Mutating a nanobody against a Bradyrhizobium transcriptional regulatory protein

The starting design is a nanobody (VHH) that sits against helices and loops of its target, a transcriptional regulatory protein from Bradyrhizobium.

Target sequence: MLLLTPREKKLLRRLAQGKTDQQIATEIGGRKDQIALQRKSLIERLQVQSQEQLEALVHEFASYPERSVEKPERRWRPP

Starting design: QVQLQESGGGLVQAGGSLRLSCAASRSIYSNFLMNWYRQPPGMQRELVATISSSGRTSYADSVKGRFTISRDRARNTVYLQMNSLKPEDTGVYYCNAYILDPSGEGLYIYWGQGTQVTVSS

The predicted pose of the binder on its target:
Amino acid sequence: MLLLTPREKKLLRRLAQGKTDQQIATEIGGRKDQIALQRKSLIERLQVQSQEQLEALVHEFASYPERSVEKPERRWRPP
Amino acid sequence: QVQLQESGGGLVQAGGSLRLSCAASRSIYSNFLMNWYRQPPGMQRELVATISSSGRTSYADSVKGRFTISRDRARNTVYLQMNSLKPEDTGVYYCNAYILDPSGEGLYIYWGQGTQVTVSS
Repeated sequence: MLLLTPREKKLLRRLAQGKTDQQIATEIGGRKDQIALQRKSLIERLQVQSQEQLEALVHEFASYPERSVEKPERRWRPP
Repeated sequence: QVQLQESGGGLVQAGGSLRLSCAASRSIYSNFLMNWYRQPPGMQRELVATISSSGRTSYADSVKGRFTISRDRARNTVYLQMNSLKPEDTGVYYCNAYILDPSGEGLYIYWGQGTQVTVSS
């Protein structure tokens, strides 16, 4: 049972794009070392071991960020 | 709650085959990522195979060409077909599922209990 904050979703999207901790700090705020700690914590909480898992998570999950209007097309469906 | 149960493990000679199953206790239509992991004796759990909601698959380099992950949505079951087994494939195999929270704010990660696979030389 994981609730991701808006900041964690922003971080996750940028990790899947291959951005460095410095680039992420510039885009979402914070210091490079703070981003590194948050990245390690997020990866551990999500239990991700591969880039494919990370990309799948962003594709299905972080396409609906805290603002929901980031992408005009919605891909998920309720069960 | 979703419960995952692996089955199909056992003792098999090198070169043999096994099919593992991971059955979900209910429909998991919102499941967007299913994975197989393994934990060799005395080692950390490692990713083996992944299948996404669209059916895209990926594999660890050590199992490519030998293992196949597949899904049967009607039976709420994910499979791992393991061919050309090697002693190095020995370990406890776990399935897990990533399920989107209905609100879209978070997700659920479920793990099975594991099934032992032992490959004799």

Numbering is sequential along each chain, with no antibody scheme, and residues belong to the binder unless marked as the target's. CDR3 pairs with the target's N-terminal backbone and covers target Leu46, Leu57 and Phe61. CDR1 and CDR2 meet the helix bearing target Ala56 and Glu60, while the framework hydrogen-bonds to target Gln47, Gln49 and Gln53.

All structures and outcomes here are computed, and none is measured in a laboratory. Each mutant is built on and compared with the reference, the best design so far.

Mutant 1. Does Phe32Tyr improve recognition of the target? Phe32, in CDR1, only grazes target Glu60. Result: No, predicted recognition is about the same. Tyrosine grazes the same residue, and its hydroxyl apparently adds little.

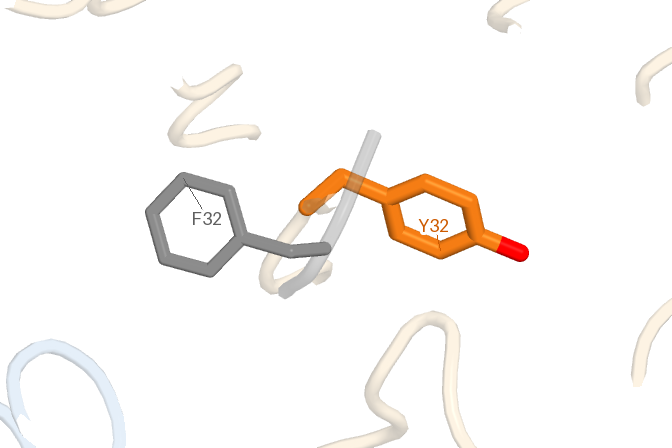
Phe32Tyr, with no target residue near enough to draw; close-ups show old side chains in gray, new ones in orange and target residues in blue. Only one of the repeated predictions is pictured each time, with dashes for its possible hydrogen bonds; the text counts only contacts that most of the models share.

Mutant 2. Does Asn35Gly + Tyr108Leu reduce affinity? Asn35 in CDR1 hydrogen-bonds to target Gln53, and Tyr108 in CDR3 rests on target Met1. Result: Yes, predicted affinity falls sharply. The binder cannot be placed reliably. Glycine has no amide side chain to offer, a plausible cause, but neither mutation is isolated.

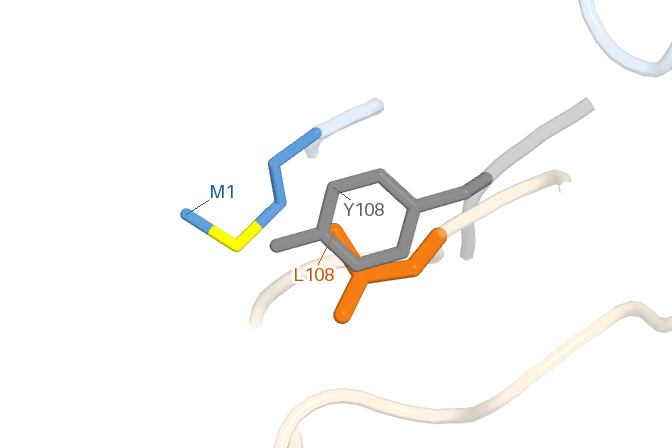
Tyr108Leu beside target Met1.

Mutant 3. Is Asn35Asp + Leu100Ile bad news for binding? Asn35 bonds to target Gln53, while Leu100 in CDR3 lies against target Phe61. Result: Yes, predicted binding suffers badly. The pose is again uncertain. Both failed pairs replace Asn35, which suggests, without proving, that its neutral amide matters.

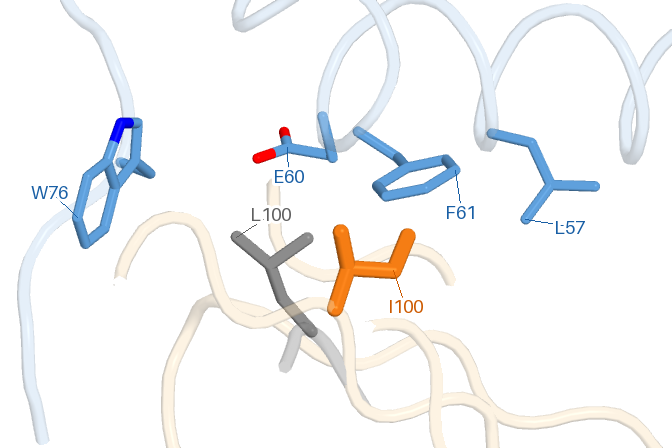
Leu100Ile on the reference pose, with target Leu57, Glu60 and Phe61.

Mutant 4. What does Leu107Ile do to affinity? Leu107, in CDR3, pairs backbones with target Leu2 and touches target Leu46. Result: It raises predicted affinity, and this mutant becomes the reference. Ile107 keeps the backbone bond and nestles against target Leu4, Leu57 and Phe61, while Ser54 gains a backbone hydrogen bond to target Glu60. Branching nearer the backbone probably fits this hydrophobic patch better.

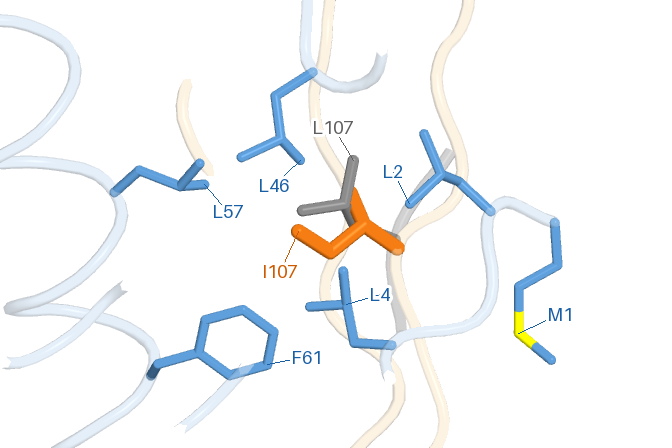
Leu107Ile among target Leu2, Leu4, Leu46, Leu57 and Phe61.

Mutant 5. Should Glu105Met count as a gain-of-binding mutation? Glu105, in CDR3, pairs backbones with target Leu4. Result: No, it is predicted to lose binding. The backbone bond survives and Asn31 gains a bond to target Ser63, but Pro102 leaves target Tyr64. An acid may better suit the nearby positive charges, including target Lys9.

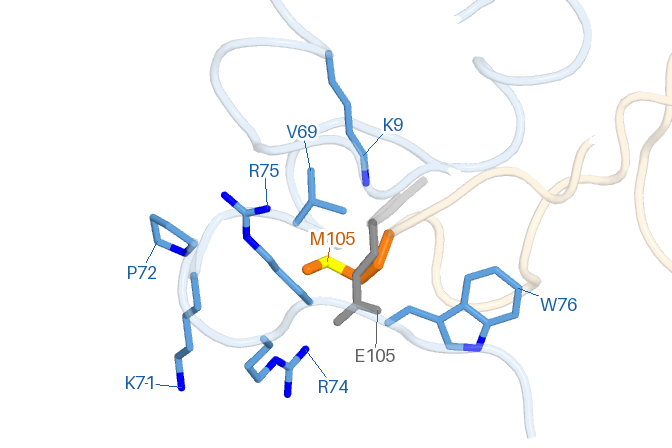
Glu105Met with target Lys9, Lys71, Arg74 and Arg75.

Mutant 6. Does Asn31Ile + Ile107Leu improve recognition? Asn31, in CDR1, touches and hydrogen-bonds to target Glu60 and Tyr64; Ile107 occupies the hydrophobic patch. Result: No, predicted recognition is essentially unaffected. The pose shifts: Ile31 has no lasting contact, Phe32 meets target Leu57 and Glu60, and Leu107 touches target Leu2 and Phe61. Ile31 may offset the cost of restoring leucine.

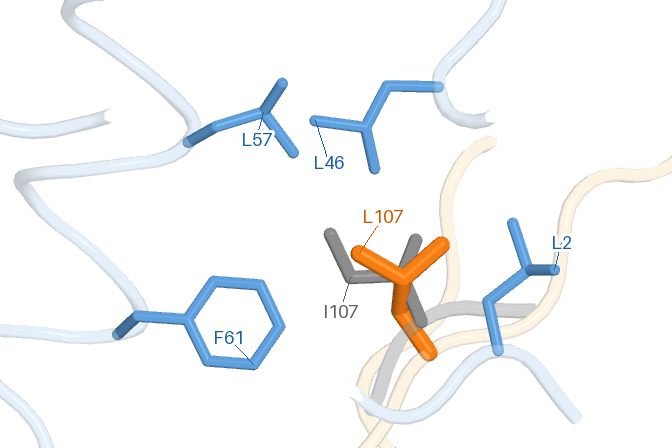
Ile107Leu with target Leu2, Leu46, Leu57 and Phe61.

Mutant 7. Does Leu100Ser reduce affinity? In the reference, Leu100 contacts target Glu60, Phe61 and Tyr64. Result: Yes, it reduces predicted affinity. Serine retains only target Phe61, and Asn31 and Pro102 lose their packing against target Tyr64. It is probably too small to support this cluster.

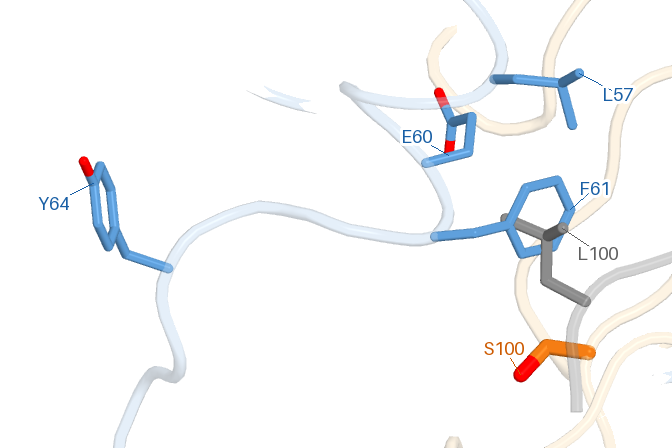
Leu100Ser with target Leu57, Glu60, Phe61 and Tyr64.

Mutant 8. Is Ser53Glu bad news for binding? Ser53, in CDR2, hydrogen-bonds to target Glu60. Result: Yes, modelled binding suffers. Glu53 loses the bond and hardly reaches that residue, likely because the two acids repel.

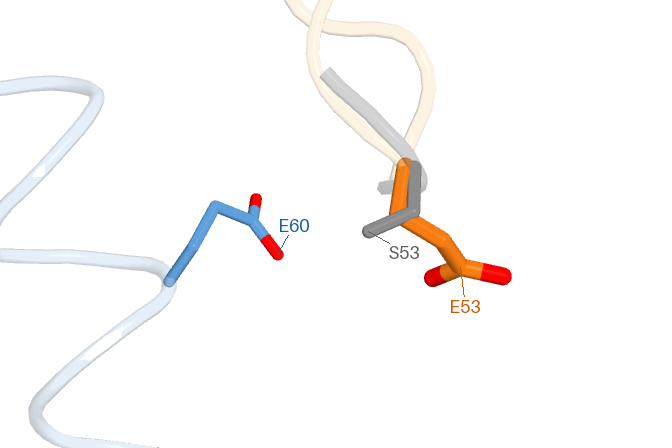
Ser53Glu beside target Glu60.

Mutant 9. What does Ser53Thr + Tyr98Asp do to affinity? Ser53 bonds to target Glu60. Tyr98, in CDR3, bonds to the backbone of target Leu46 and Gln47 and leans on target Leu46 and Leu57. Result: It greatly lowers predicted affinity. No dependable pose emerges. Swapping a ring for a charge among leucines seems the likelier cause, though Thr53 may contribute.

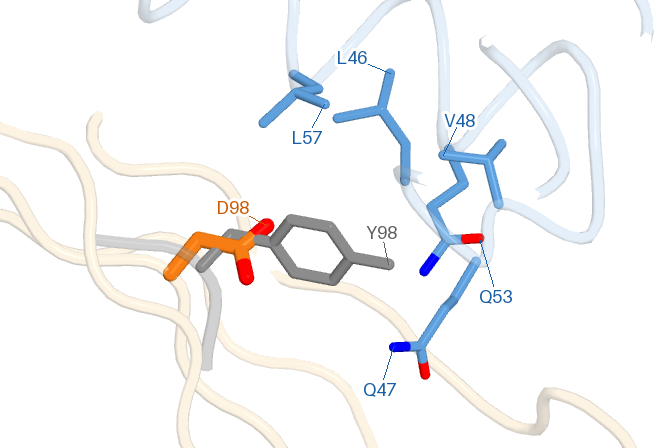
Tyr98Asp on the reference pose, with target Leu46, Gln47 and Leu57.

Mutant 10. Should Asn31Phe + Thr50Gln count as a gain-of-binding mutant? Asn31 holds target Glu60 and Tyr64; Thr50, in CDR2, brushes target Gln53. Result: No, it is predicted to lose binding. Gln50 bonds to target Ser50 and touches target Glu52 and Gln53, but Phe31 finds no stable partner and Ser52 releases target Glu60. The losses may outweigh the gains.

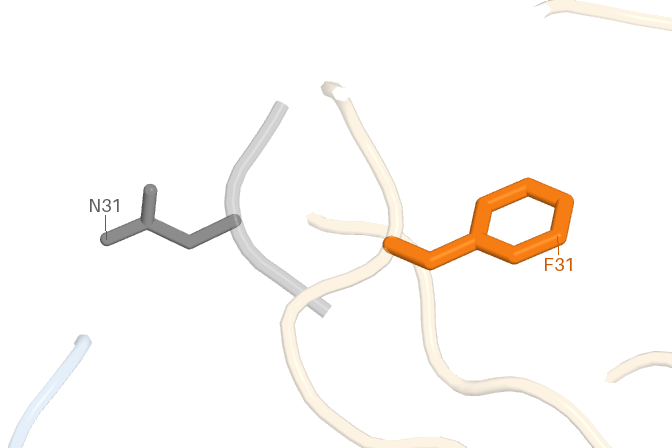
Asn31Phe, with no target residue near enough to draw.

Mutant 11. Does Arg56Thr improve recognition? Arg56, in CDR2, skims target Glu55, Ala56 and His59. Result: No, predicted recognition worsens. Threonine makes no lasting contact, and Ser54 loses its bond to target Glu60. A long, positive side chain probably suits this acidic helix.

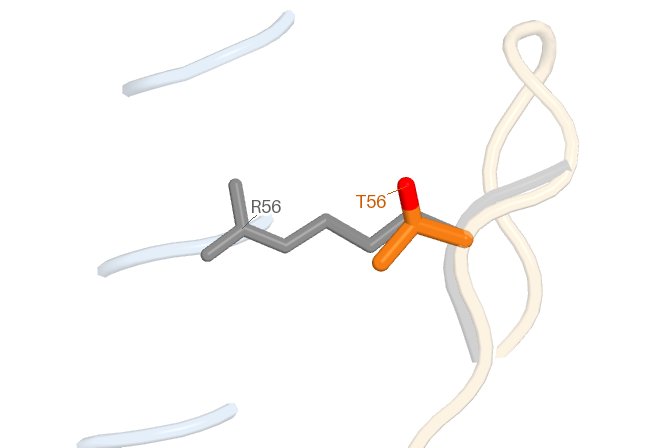
Arg56Thr, with no target residue in drawing range.

Mutant 12. Does Gly106Leu reduce affinity? Gly106, in CDR3, lightly touches the target's first four residues and its Phe61. Result: Yes, computed affinity drops. Leu106 contacts target Met1 and Leu3, but Asp101 leaves target Met1 and Gly104 loses its backbone bond to target Lys9. The added bulk may distort the loop.

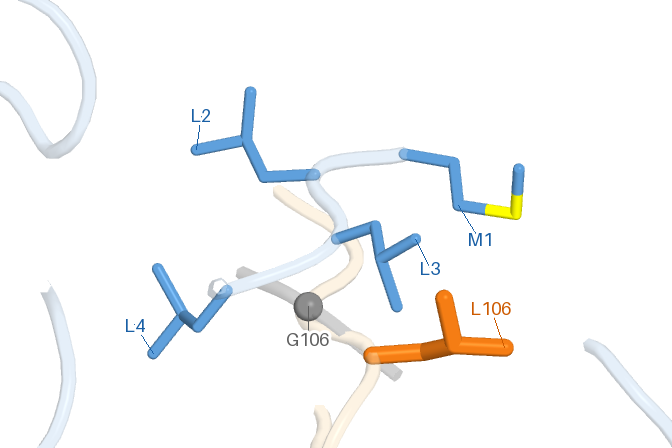
Gly106Leu with target Met1, Leu2, Leu3 and Leu4.

Mutant 13. Is Leu100Glu + Tyr108Leu bad news for binding? Leu100 contacts target Glu60, Phe61 and Tyr64, and Tyr108 contacts target Met1. Result: Yes, predicted binding suffers. Leu108 still touches target Met1, whereas Glu100 keeps only target Phe61. The losses resemble those of Leu100Ser, pointing tentatively to position 100, where an acid may also repel target Glu60.

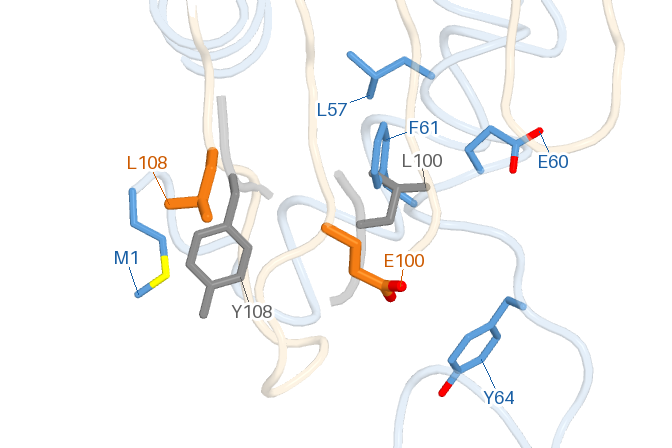
Leu100Glu + Tyr108Leu with target Met1, Glu60, Phe61 and Tyr64.

Mutant 14. What does Leu33Thr do to affinity? Leu33, in CDR1, sits against target Ala56 and Leu57. Result: It lowers predicted affinity steeply. Threonine scarcely reaches the helix, and Ser52 and Ser54 lose bonds to target Glu60. Leucine's longer hydrophobic side chain likely anchors this region.

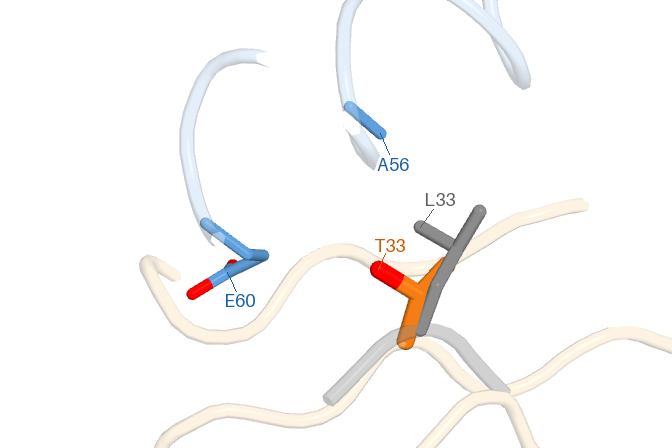
Leu33Thr with target Ala56 and Glu60.

Mutant 15. Should Leu33Asn + Ile107Tyr count as a gain-of-binding mutant? Leu33 touches target Ala56 and Leu57; Ile107 touches target Leu4, Leu57 and Phe61. Result: No, the predicted loss is large. With no trustworthy pose, the cause is unsettled: asparagine may be too polar, tyrosine too bulky, or both.

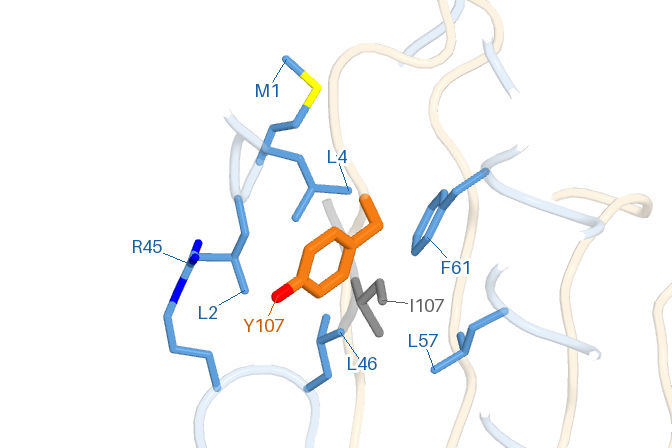
Ile107Tyr with target Leu2, Leu4, Leu46, Leu57 and Phe61.

Mutant 16. Does Asn31Ile + Leu100Lys improve recognition? Both original residues contact target Glu60 and Tyr64, and Leu100 also meets target Phe61. Result: Yes, predicted recognition improves, and this mutant becomes the reference. Lys100 forms a salt bridge with target Glu60 while still touching target Phe61. Ile31 has no stable contact, but the pose shifts and Phe32 settles onto target Leu57, Glu60 and Phe61. Lysine's hydrocarbon stem and charged tip plausibly suit this site, though neither mutation is tested alone.

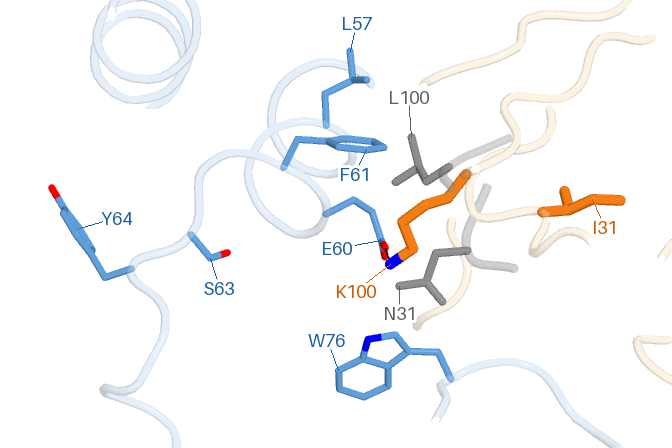
Asn31Ile + Leu100Lys with target Leu57, Glu60, Phe61 and Tyr64.

Mutant 17. Does Tyr29Phe + Ser30Asn reduce affinity? Neither CDR1 residue consistently touches the target. Result: No, predicted affinity stays about the same, and the reference stands. The replacements also lack steady contacts, which probably explains the tolerance.

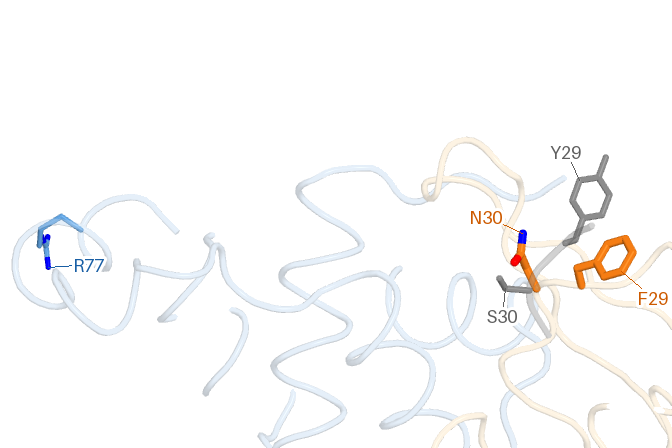
Tyr29Phe + Ser30Asn with target Arg77.

The best design is mutant 16, which carries Asn31Ile + Leu100Lys + Leu107Ile. Its interface is confidently modelled, and it is predicted to bind far better than the start.

Final design: QVQLQESGGGLVQAGGSLRLSCAASRSIYSIFLMNWYRQPPGMQRELVATISSSGRTSYADSVKGRFTISRDRARNTVYLQMNSLKPEDTGVYYCNAYIKDPSGEGIYIYWGQGTQVTVSS

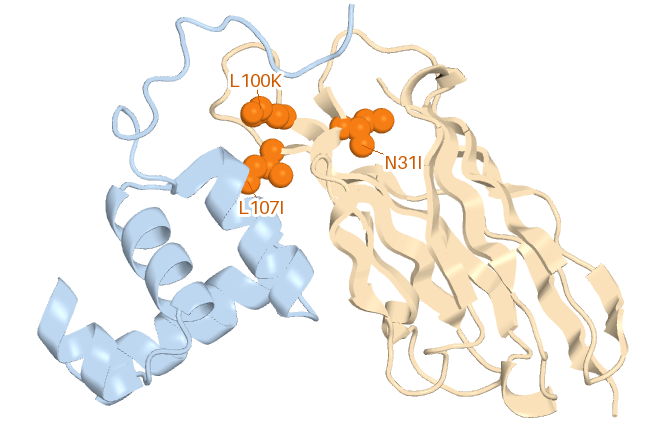
The final complex, with the target pale blue, the binder pale orange and side chains changed from the start as orange spheres.

The predictions favor a binder that covers the target's hydrophobic patch with well-fitted side chains: isoleucine at 107, leucine at 33 and, less directly shown, the rings of Phe32 and Tyr98. Around these, they favor keeping the hydrogen bonds from Asn35 and Tyr37 to target Gln53, and from Tyr98 and Trp111 to target Gln47.

They also favor complementary charges: Lys100 (alongside Ile31) at target Glu60, Arg56 at target Glu52 and Glu55, and Glu105 at target Lys9. They argue against acids facing target Glu60, small polar residues at 33 or 100, and bulk at Gly106.